# Antibody Fv variants against Pseudoalteromonas chorismate lyase

Target, chorismate lyase from Pseudoalteromonas (residues unprefixed): MPLQLPLELPWLKNTQLVDVEPALSPYLLETQSLTAKLKETCDKFSVTVLANEFRNAPDALRTDLSEQVWCREVTLNCNGKAAVFGQSWLNEDACTVGMDAIGETPLGELLFTDSNWQRGTLEFLRLSTADYPALIELIAPTTGVAPERLFARRSWFKNGKAKILVCEVFISESFYD

Starting Fv (heavy chain H:, light chain L:, each numbered sequentially): VH: QVQLQESGPGLVKPSETLSLTCTVSGFSNTDFLIHWVRQAPGKGLEWLGVIAEDGGTDYNTPFTSRLTISVDTSKNQFSLKLSSVTAADTAVYYCARSDVDSDWHWGQGTLVTVSS VL: EIVLTQSPDFQSVTPKEKVTITCRASQSIDNELHWYQQKPDQSPKLLIKHASTLLSGIPSRFSGSGSGTDFTLTINSLEAEDAATYYCQQDENLPLTFGQGTKLEIK

Predicted complex (target, then binder):
Amino acid sequence: MPLQLPLELPWLKNTQLVDVEPALSPYLLETQSLTAKLKETCDKFSVTVLANEFRNAPDALRTDLSEQVWCREVTLNCNGKAAVFGQSWLNEDACTVGMDAIGETPLGELLFTDSNWQRGTLEFLRLSTADYPALIELIAPTTGVAPERLFARRSWFKNGKAKILVCEVFISESFYD
Amino acid sequence: QVQLQESGPGLVKPSETLSLTCTVSGFSNTDFLIHWVRQAPGKGLEWLGVIAEDGGTDYNTPFTSRLTISVDTSKNQFSLKLSSVTAADTAVYYCARSDVDSDWHWGQGTLVTVSS
Amino acid sequence: EIVLTQSPDFQSVTPKEKVTITCRASQSIDNELHWYQQKPDQSPKLLIKHASTLLSGIPSRFSGSGSGTDFTLTINSLEAEDAATYYCQQDENLPLTFGQGTKLEIK
């Protein structure tokens, strides 16, 4: 069942986030590569590809992309457990330059090592975990209880006409104490 | 229309706790935050902290040990407590509401004087 | 913490003249700079948000410009009721900060 993030809502800027957990804040607010930060702090880093396919564009994205868009969904895993759920939306020009066919390569690794990609402003949202059963399935809680709320962030990446919206949901229980 | 009204004692003795209430009415259908800002006589504006509707808070660094901001949702009231006050805490205290579009609505402010 | 430095601190101005107030940020704040007017014994009033967006009900003689670190508030033809203290404010980063203020008086 495809995960539907609430892309139509007004997402928040940094200063509108309140009471972010101390363990989460360095990752949520990271302006450089999140992938690089996870690789530094995890003993074993890996990527699991959950979906890599064409979809009908969510209504919120049709103005910025097209009617059909490429969707890539992954988990960024830390020590065998999913830490971040990534959902990326690519227009046709991004697919033409090969960003749809990167396998298990972390998307952020490619975007931050190629200076032709320009990153837009980070935007944030607080999610109620109960509203996202697909995310609950990805969470492997040590305590057996998923966090009640999850934080998400997103930003645009642009390279000429190529556009990618990268959304990330922080799902490891270790981020939420 | 969004309306905010501060209330509380105008005079507080040194070393005691300053306690103020902000009553908010005229809510819109968007998420909002409540800020506390103060202004010492003849001085500029100083941001103290912020609270979300769910009670989450962030405080300006100099105040983290003395400041508590809270909410009572049954009364639509937001509270500020500043402990161990001195004359340096004499100021007009404002509560203000911000929304996601950076629109800010301010209360009228209330003067609190710290004096023996 | 982002420091906002306004210039000038004080200005005495003849009615109908153009007034320019500057605000300089200690680091880039993109367009997250807002301008307030405060008259004696009143709360601050938001005039301009996001550097240049004039709020509804604010006279068109007020305008704002700038991005990054350098911002300007302009009053093109000063009116008597414009005598006030003006503050810039940033909300790019916590803690939220204000400039030290610019007091305008009428000659």

All structures and outcomes here are computed predictions, not experimental measurements.

1. The first mutant is H:V100L/H:S102G, in CDR-H3. H:V100 hydrogen-bonds to target Q16 through its backbone, and H:S102 hydrogen-bonds to K13. The mutant is predicted to bind better than the start and becomes the best design so far. H:L100 keeps the backbone bond and reaches L12, while H:G102 has no steady contact and H:A52 leaves V18. The added hydrophobic contact may outweigh the lost bond, but neither replacement is tested alone.

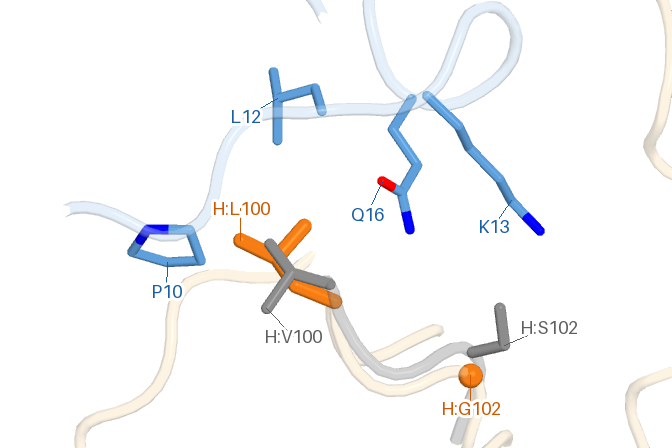
H:V100L/H:S102G near P10, L12, K13 and Q16, with old side chains gray, new ones orange and target residues blue. Dashes in these pictures mark polar contacts in a single prediction; a bond that most other predictions lack is treated as absent in the text.

2. H:L33Y/H:D54W changes CDR-H1 and CDR-H2. H:L33 rests against Q16 and V18, and H:D54 grazes R126 and R149. The predicted effect, relative to the best design so far, is strongly negative, and the pair is dropped. No reliable binding pose emerges. The two aromatic rings may crowd the interface, though their effects cannot be separated.

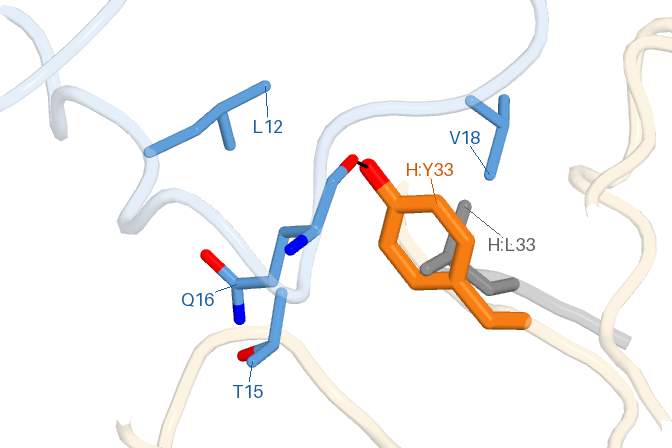
H:L33Y with target L12, T15, Q16 and V18.

3. L:E92Y replaces a CDR-L3 glutamate whose backbone hydrogen-bonds to N14. This mutant outperforms the best design so far in silico and is carried forward. The tyrosine only brushes N14 and T15, but neighboring L:D91 gains a hydrogen bond to T15. The benefit may therefore come from a better-seated loop more than from the ring's own contacts.

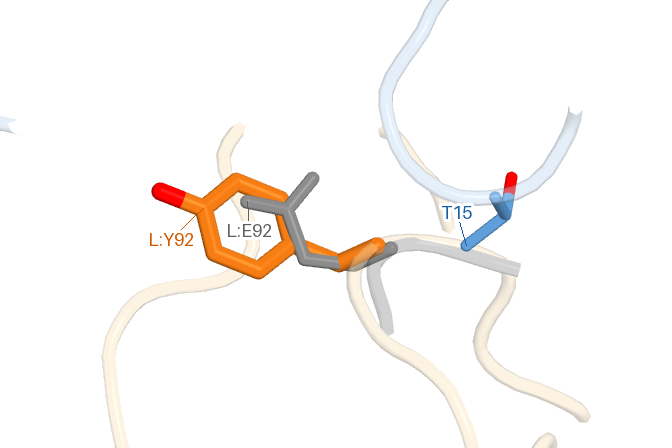
L:E92Y beside target T15.

4. H:D54P/H:D58G removes two CDR-H2 aspartates. H:D54 forms a salt bridge with R126, while H:D58 lies against V18 and hydrogen-bonds to the D19 backbone. The mutant is a much poorer predicted binder and is set aside. Its placement on the target is uncertain. Losing both polar anchors is a plausible cause, and proline and glycine could also reshape the loop.

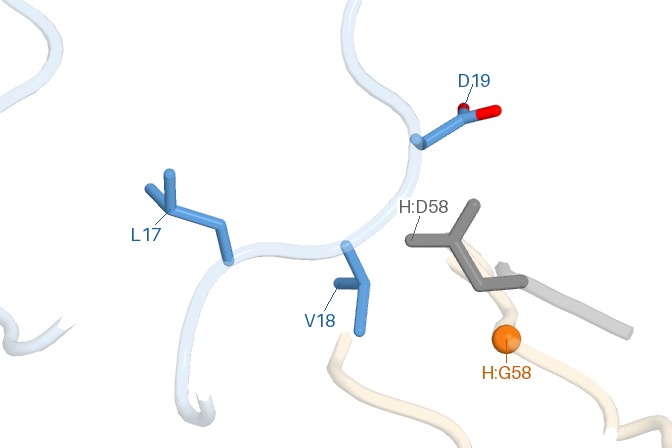
H:D58G with target L17, V18 and D19.

5. In H:D58G/H:L100F, the replaced aspartate again contacts V18 and the D19 backbone. H:L100 contacts L12 and Q16 and makes a backbone hydrogen bond to Q16. The pair is predicted to destabilize the complex greatly and is not kept. H:F100 still meets L12 and Q16, but both hydrogen bonds disappear and H:G58 hardly reaches V18. H:L33 and H:V50 also lose V18, and L:E32 loses its packing against K13. A new bond from the H:T57 backbone to D19 apparently cannot offset this loosening, which either replacement could cause.

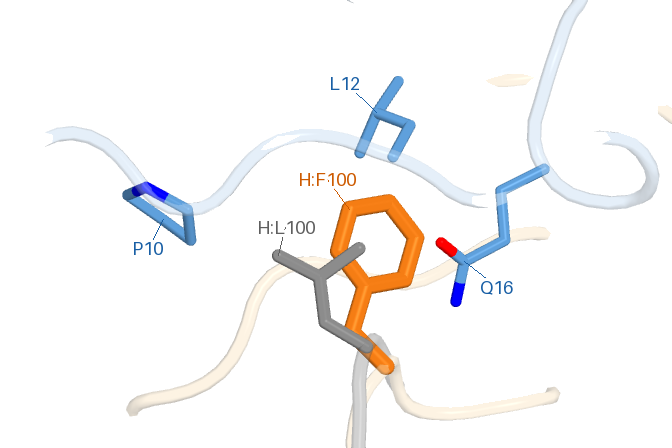
H:L100F with target P10, L12 and Q16.

6. H:L100F/L:L96F exchanges two leucines for phenylalanine: H:L100, against L12 and Q16, and L:L96 of CDR-L3, against T15. The mutant is predicted to bind far worse, so both leucines stay. There is no dependable pose to inspect, but rigid rings may fit these sites poorly. H:L100F appears in this mutant and the previous one, yet neither isolates it.

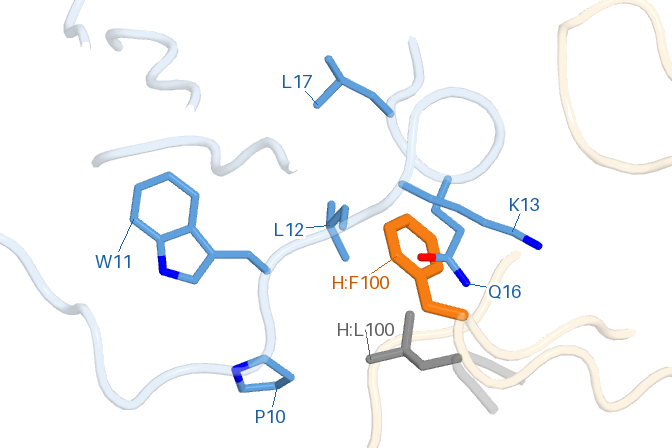
H:L100F laid onto the earlier design's pose, with target P10, W11, L12, K13, Q16 and L17.

7. L:L94V shortens a CDR-L3 side chain that sits against T15. It underperforms in silico by a wide margin and is discarded. Valine still contacts T15 and H:A52 regains V18, but L:D91 loses a hydrogen bond to T15. The shorter, beta-branched residue may shift the loop, although these modest changes do not fully explain so large a drop.

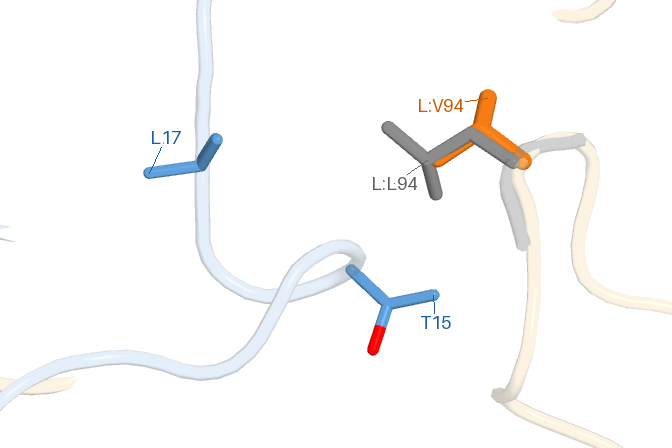
L:L94V with target T15 and L17.

8. L:Y92L replaces the tyrosine that lightly touches N14 and T15. The predicted effect is large and negative, and tyrosine is retained. The mutant cannot be placed with confidence. Since tyrosine beats both glutamate and leucine, its ring or hydroxyl may matter more than simply removing a charge, but its sparse contacts do not show how.

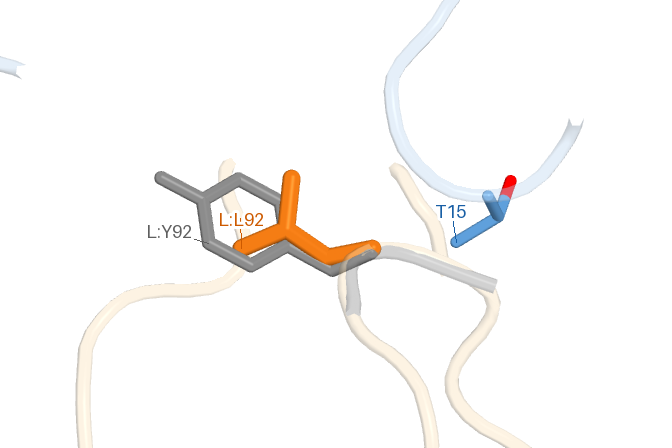
L:Y92L beside target T15.

9. H:G56N adds a side chain to a CDR-H2 glycine that just reaches V18 and D19. The result is a far poorer predicted binder and is not carried forward. Asparagine settles against both residues and H:A52 gains V18, but packing is lost between H:V50 and V18 and between L:E32 and K13. The new contact seems to come at the cost of displacing established ones.

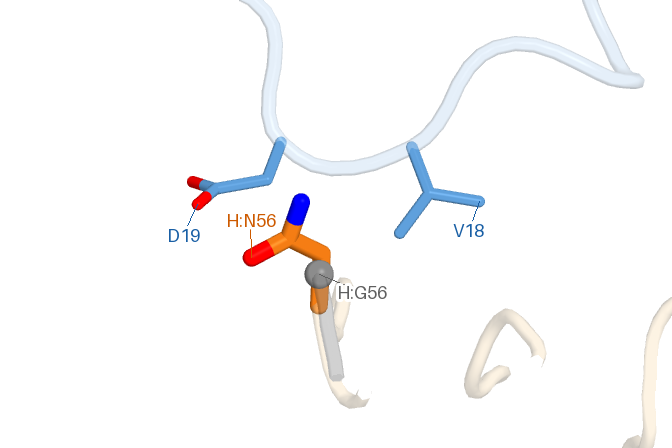
H:G56N with target V18 and D19.

10. L:D91T alters the CDR-L3 aspartate that forms a salt bridge with K13 and hydrogen-bonds to T15 through both backbone and side chain. The replacement is predicted to destabilize the complex severely and is rejected. No trustworthy pose is found. Threonine is neutral and cannot form the salt bridge, which probably accounts for part of the loss.

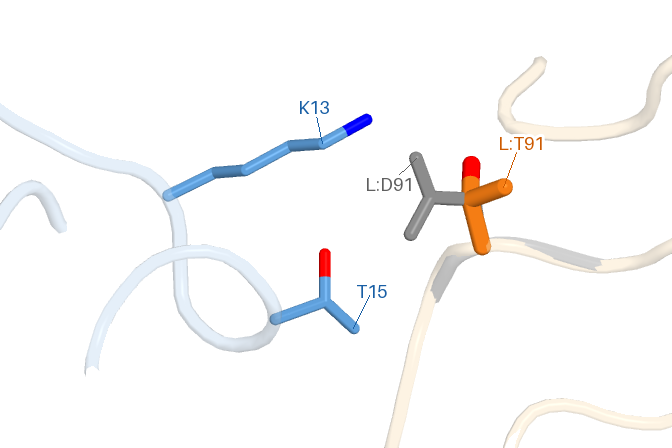
L:D91T laid onto the earlier design's pose, with target K13 and T15.

11. H:G56W puts the largest side chain at the glycine bordering V18 and D19. This mutant is predicted to bind much worse, leaving the best design so far unchanged. Its pose is unresolved. Taken with the asparagine result, this suggests little room for a side chain here.

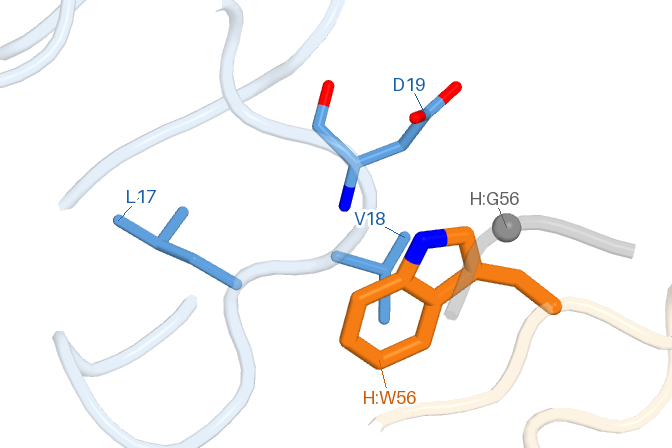
H:G56W with target L17, V18 and D19.

12. H:D58Y changes only the aspartate that contacts V18 and bonds to the D19 backbone. In silico it underperforms heavily, and aspartate stays. Tyrosine keeps the V18 contact but not the hydrogen bond, H:L33 loses V18, and H:D54 gains a salt bridge with R149. A short carboxylate probably suits this site because it can accept a bond from the target backbone without disturbing the packing around V18.

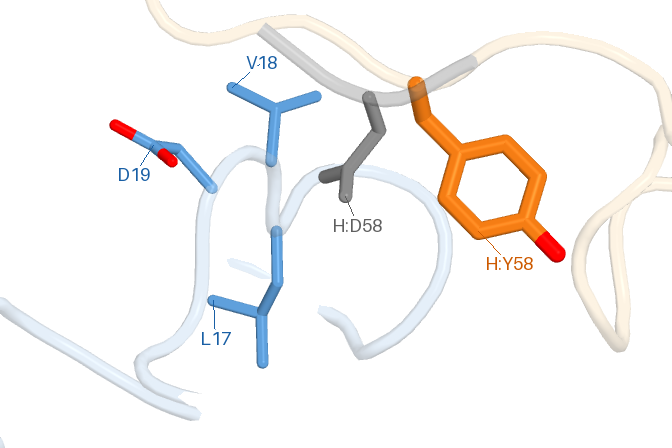
H:D58Y with target L17, V18 and D19.

13. H:V50T swaps a methyl group for a hydroxyl on a CDR-H2 residue that contacts V18. The predicted effect is sharply negative, so valine is kept. The prediction settles on no clear pose. Because the two side chains are similar in shape, the likely cost is placing a polar group against hydrophobic V18.

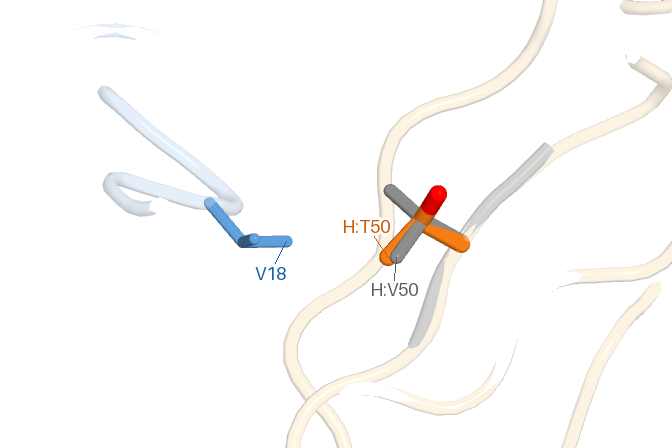
H:V50T laid onto the earlier design's pose, beside target V18.

14. H:G56E places an acidic side chain at the glycine that skims V18 and D19. The mutant is predicted to bind far worse and is dropped. Its binding geometry is uncertain. Repulsion from D19 could contribute, but neutral asparagine and tryptophan also fare poorly. Limited space, or a loop conformation that needs glycine, better fits all three.

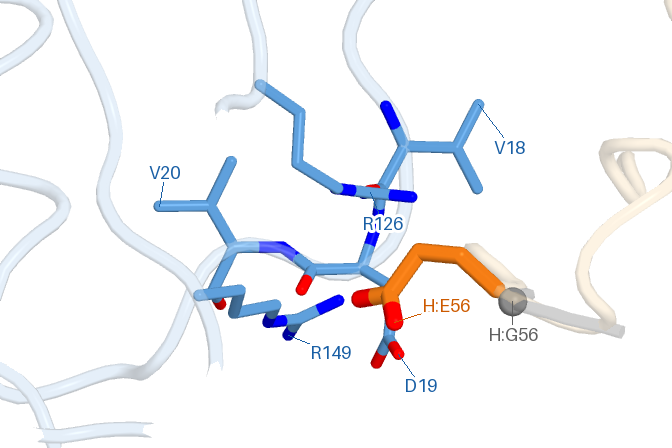
H:G56E laid onto the earlier design's pose, with target V18, D19, V20, R126 and R149.

15. H:G102D changes the CDR-H3 glycine, which has no consistent target contact. The replacement is predicted to stabilize the complex and is kept. Aspartate forms a salt bridge with K13 and a hydrogen bond to Q16, while H:L100 loses its contact with L12. The gain probably comes from these polar bonds, with H:D102 joining L:E32 and L:D91 around the positively charged lysine.

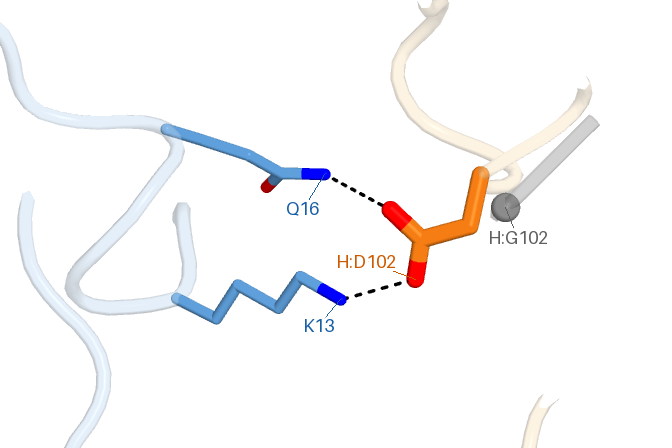
H:G102D with target K13 and Q16.

The best design overall is mutant 15, which carries H:V100L/H:S102D/L:E92Y relative to the start. It is predicted to bind far better than the starting Fv, and its modelled interface is confident.

Final sequence: VH: QVQLQESGPGLVKPSETLSLTCTVSGFSNTDFLIHWVRQAPGKGLEWLGVIAEDGGTDYNTPFTSRLTISVDTSKNQFSLKLSSVTAADTAVYYCARSDLDDDWHWGQGTLVTVSS VL: EIVLTQSPDFQSVTPKEKVTITCRASQSIDNELHWYQQKPDQSPKLLIKHASTLLSGIPSRFSGSGSGTDFTLTINSLEAEDAATYYCQQDYNLPLTFGQGTKLEIK

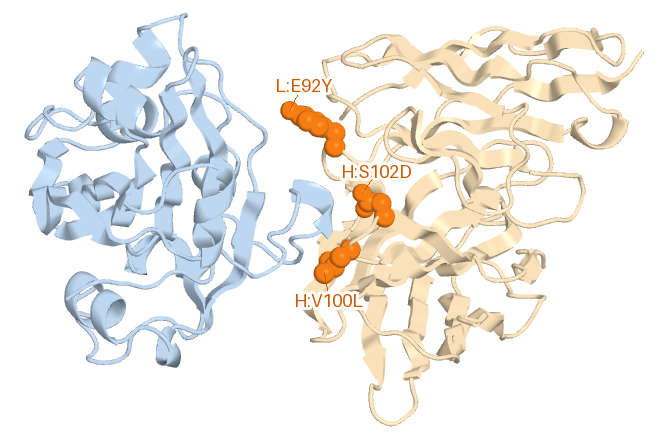
The final complex, with the target pale blue, the binder pale orange and side chains that differ from the start as orange spheres.

The predictions favor a binder that grips the target stretch from P10 to D19. At K13 they favor acidic side chains: L:E32, L:D91 and H:D102 all form salt bridges with it. The helical N14, T15 and Q16 take a mix of hydrogen bonds and leucine packing. N14 bonds to L:N93 and the backbone of L:Y92, where tyrosine is the best of the three residues tried. T15 bonds to L:D91 and lies against L:L94 and L:L96. Q16 meets H:L33, H:D102 and the backbone of H:L100, a leucine that contacts P10 in the final model.

Around V18, the favored arrangement has aliphatic H:L33 and H:V50, glycine at H:56, and aspartate at H:58 to bond with the D19 backbone. Nearby, H:D54 pairs with R126.

The predictions disfavor adding a side chain at H:56, making H:50 polar, shortening L:94, putting leucine at L:92, and giving up the aspartate at L:91 or H:58. Aromatics at H:33, H:54, H:100 and L:96, and proline at H:54, also look unfavorable, though that evidence comes only from paired replacements.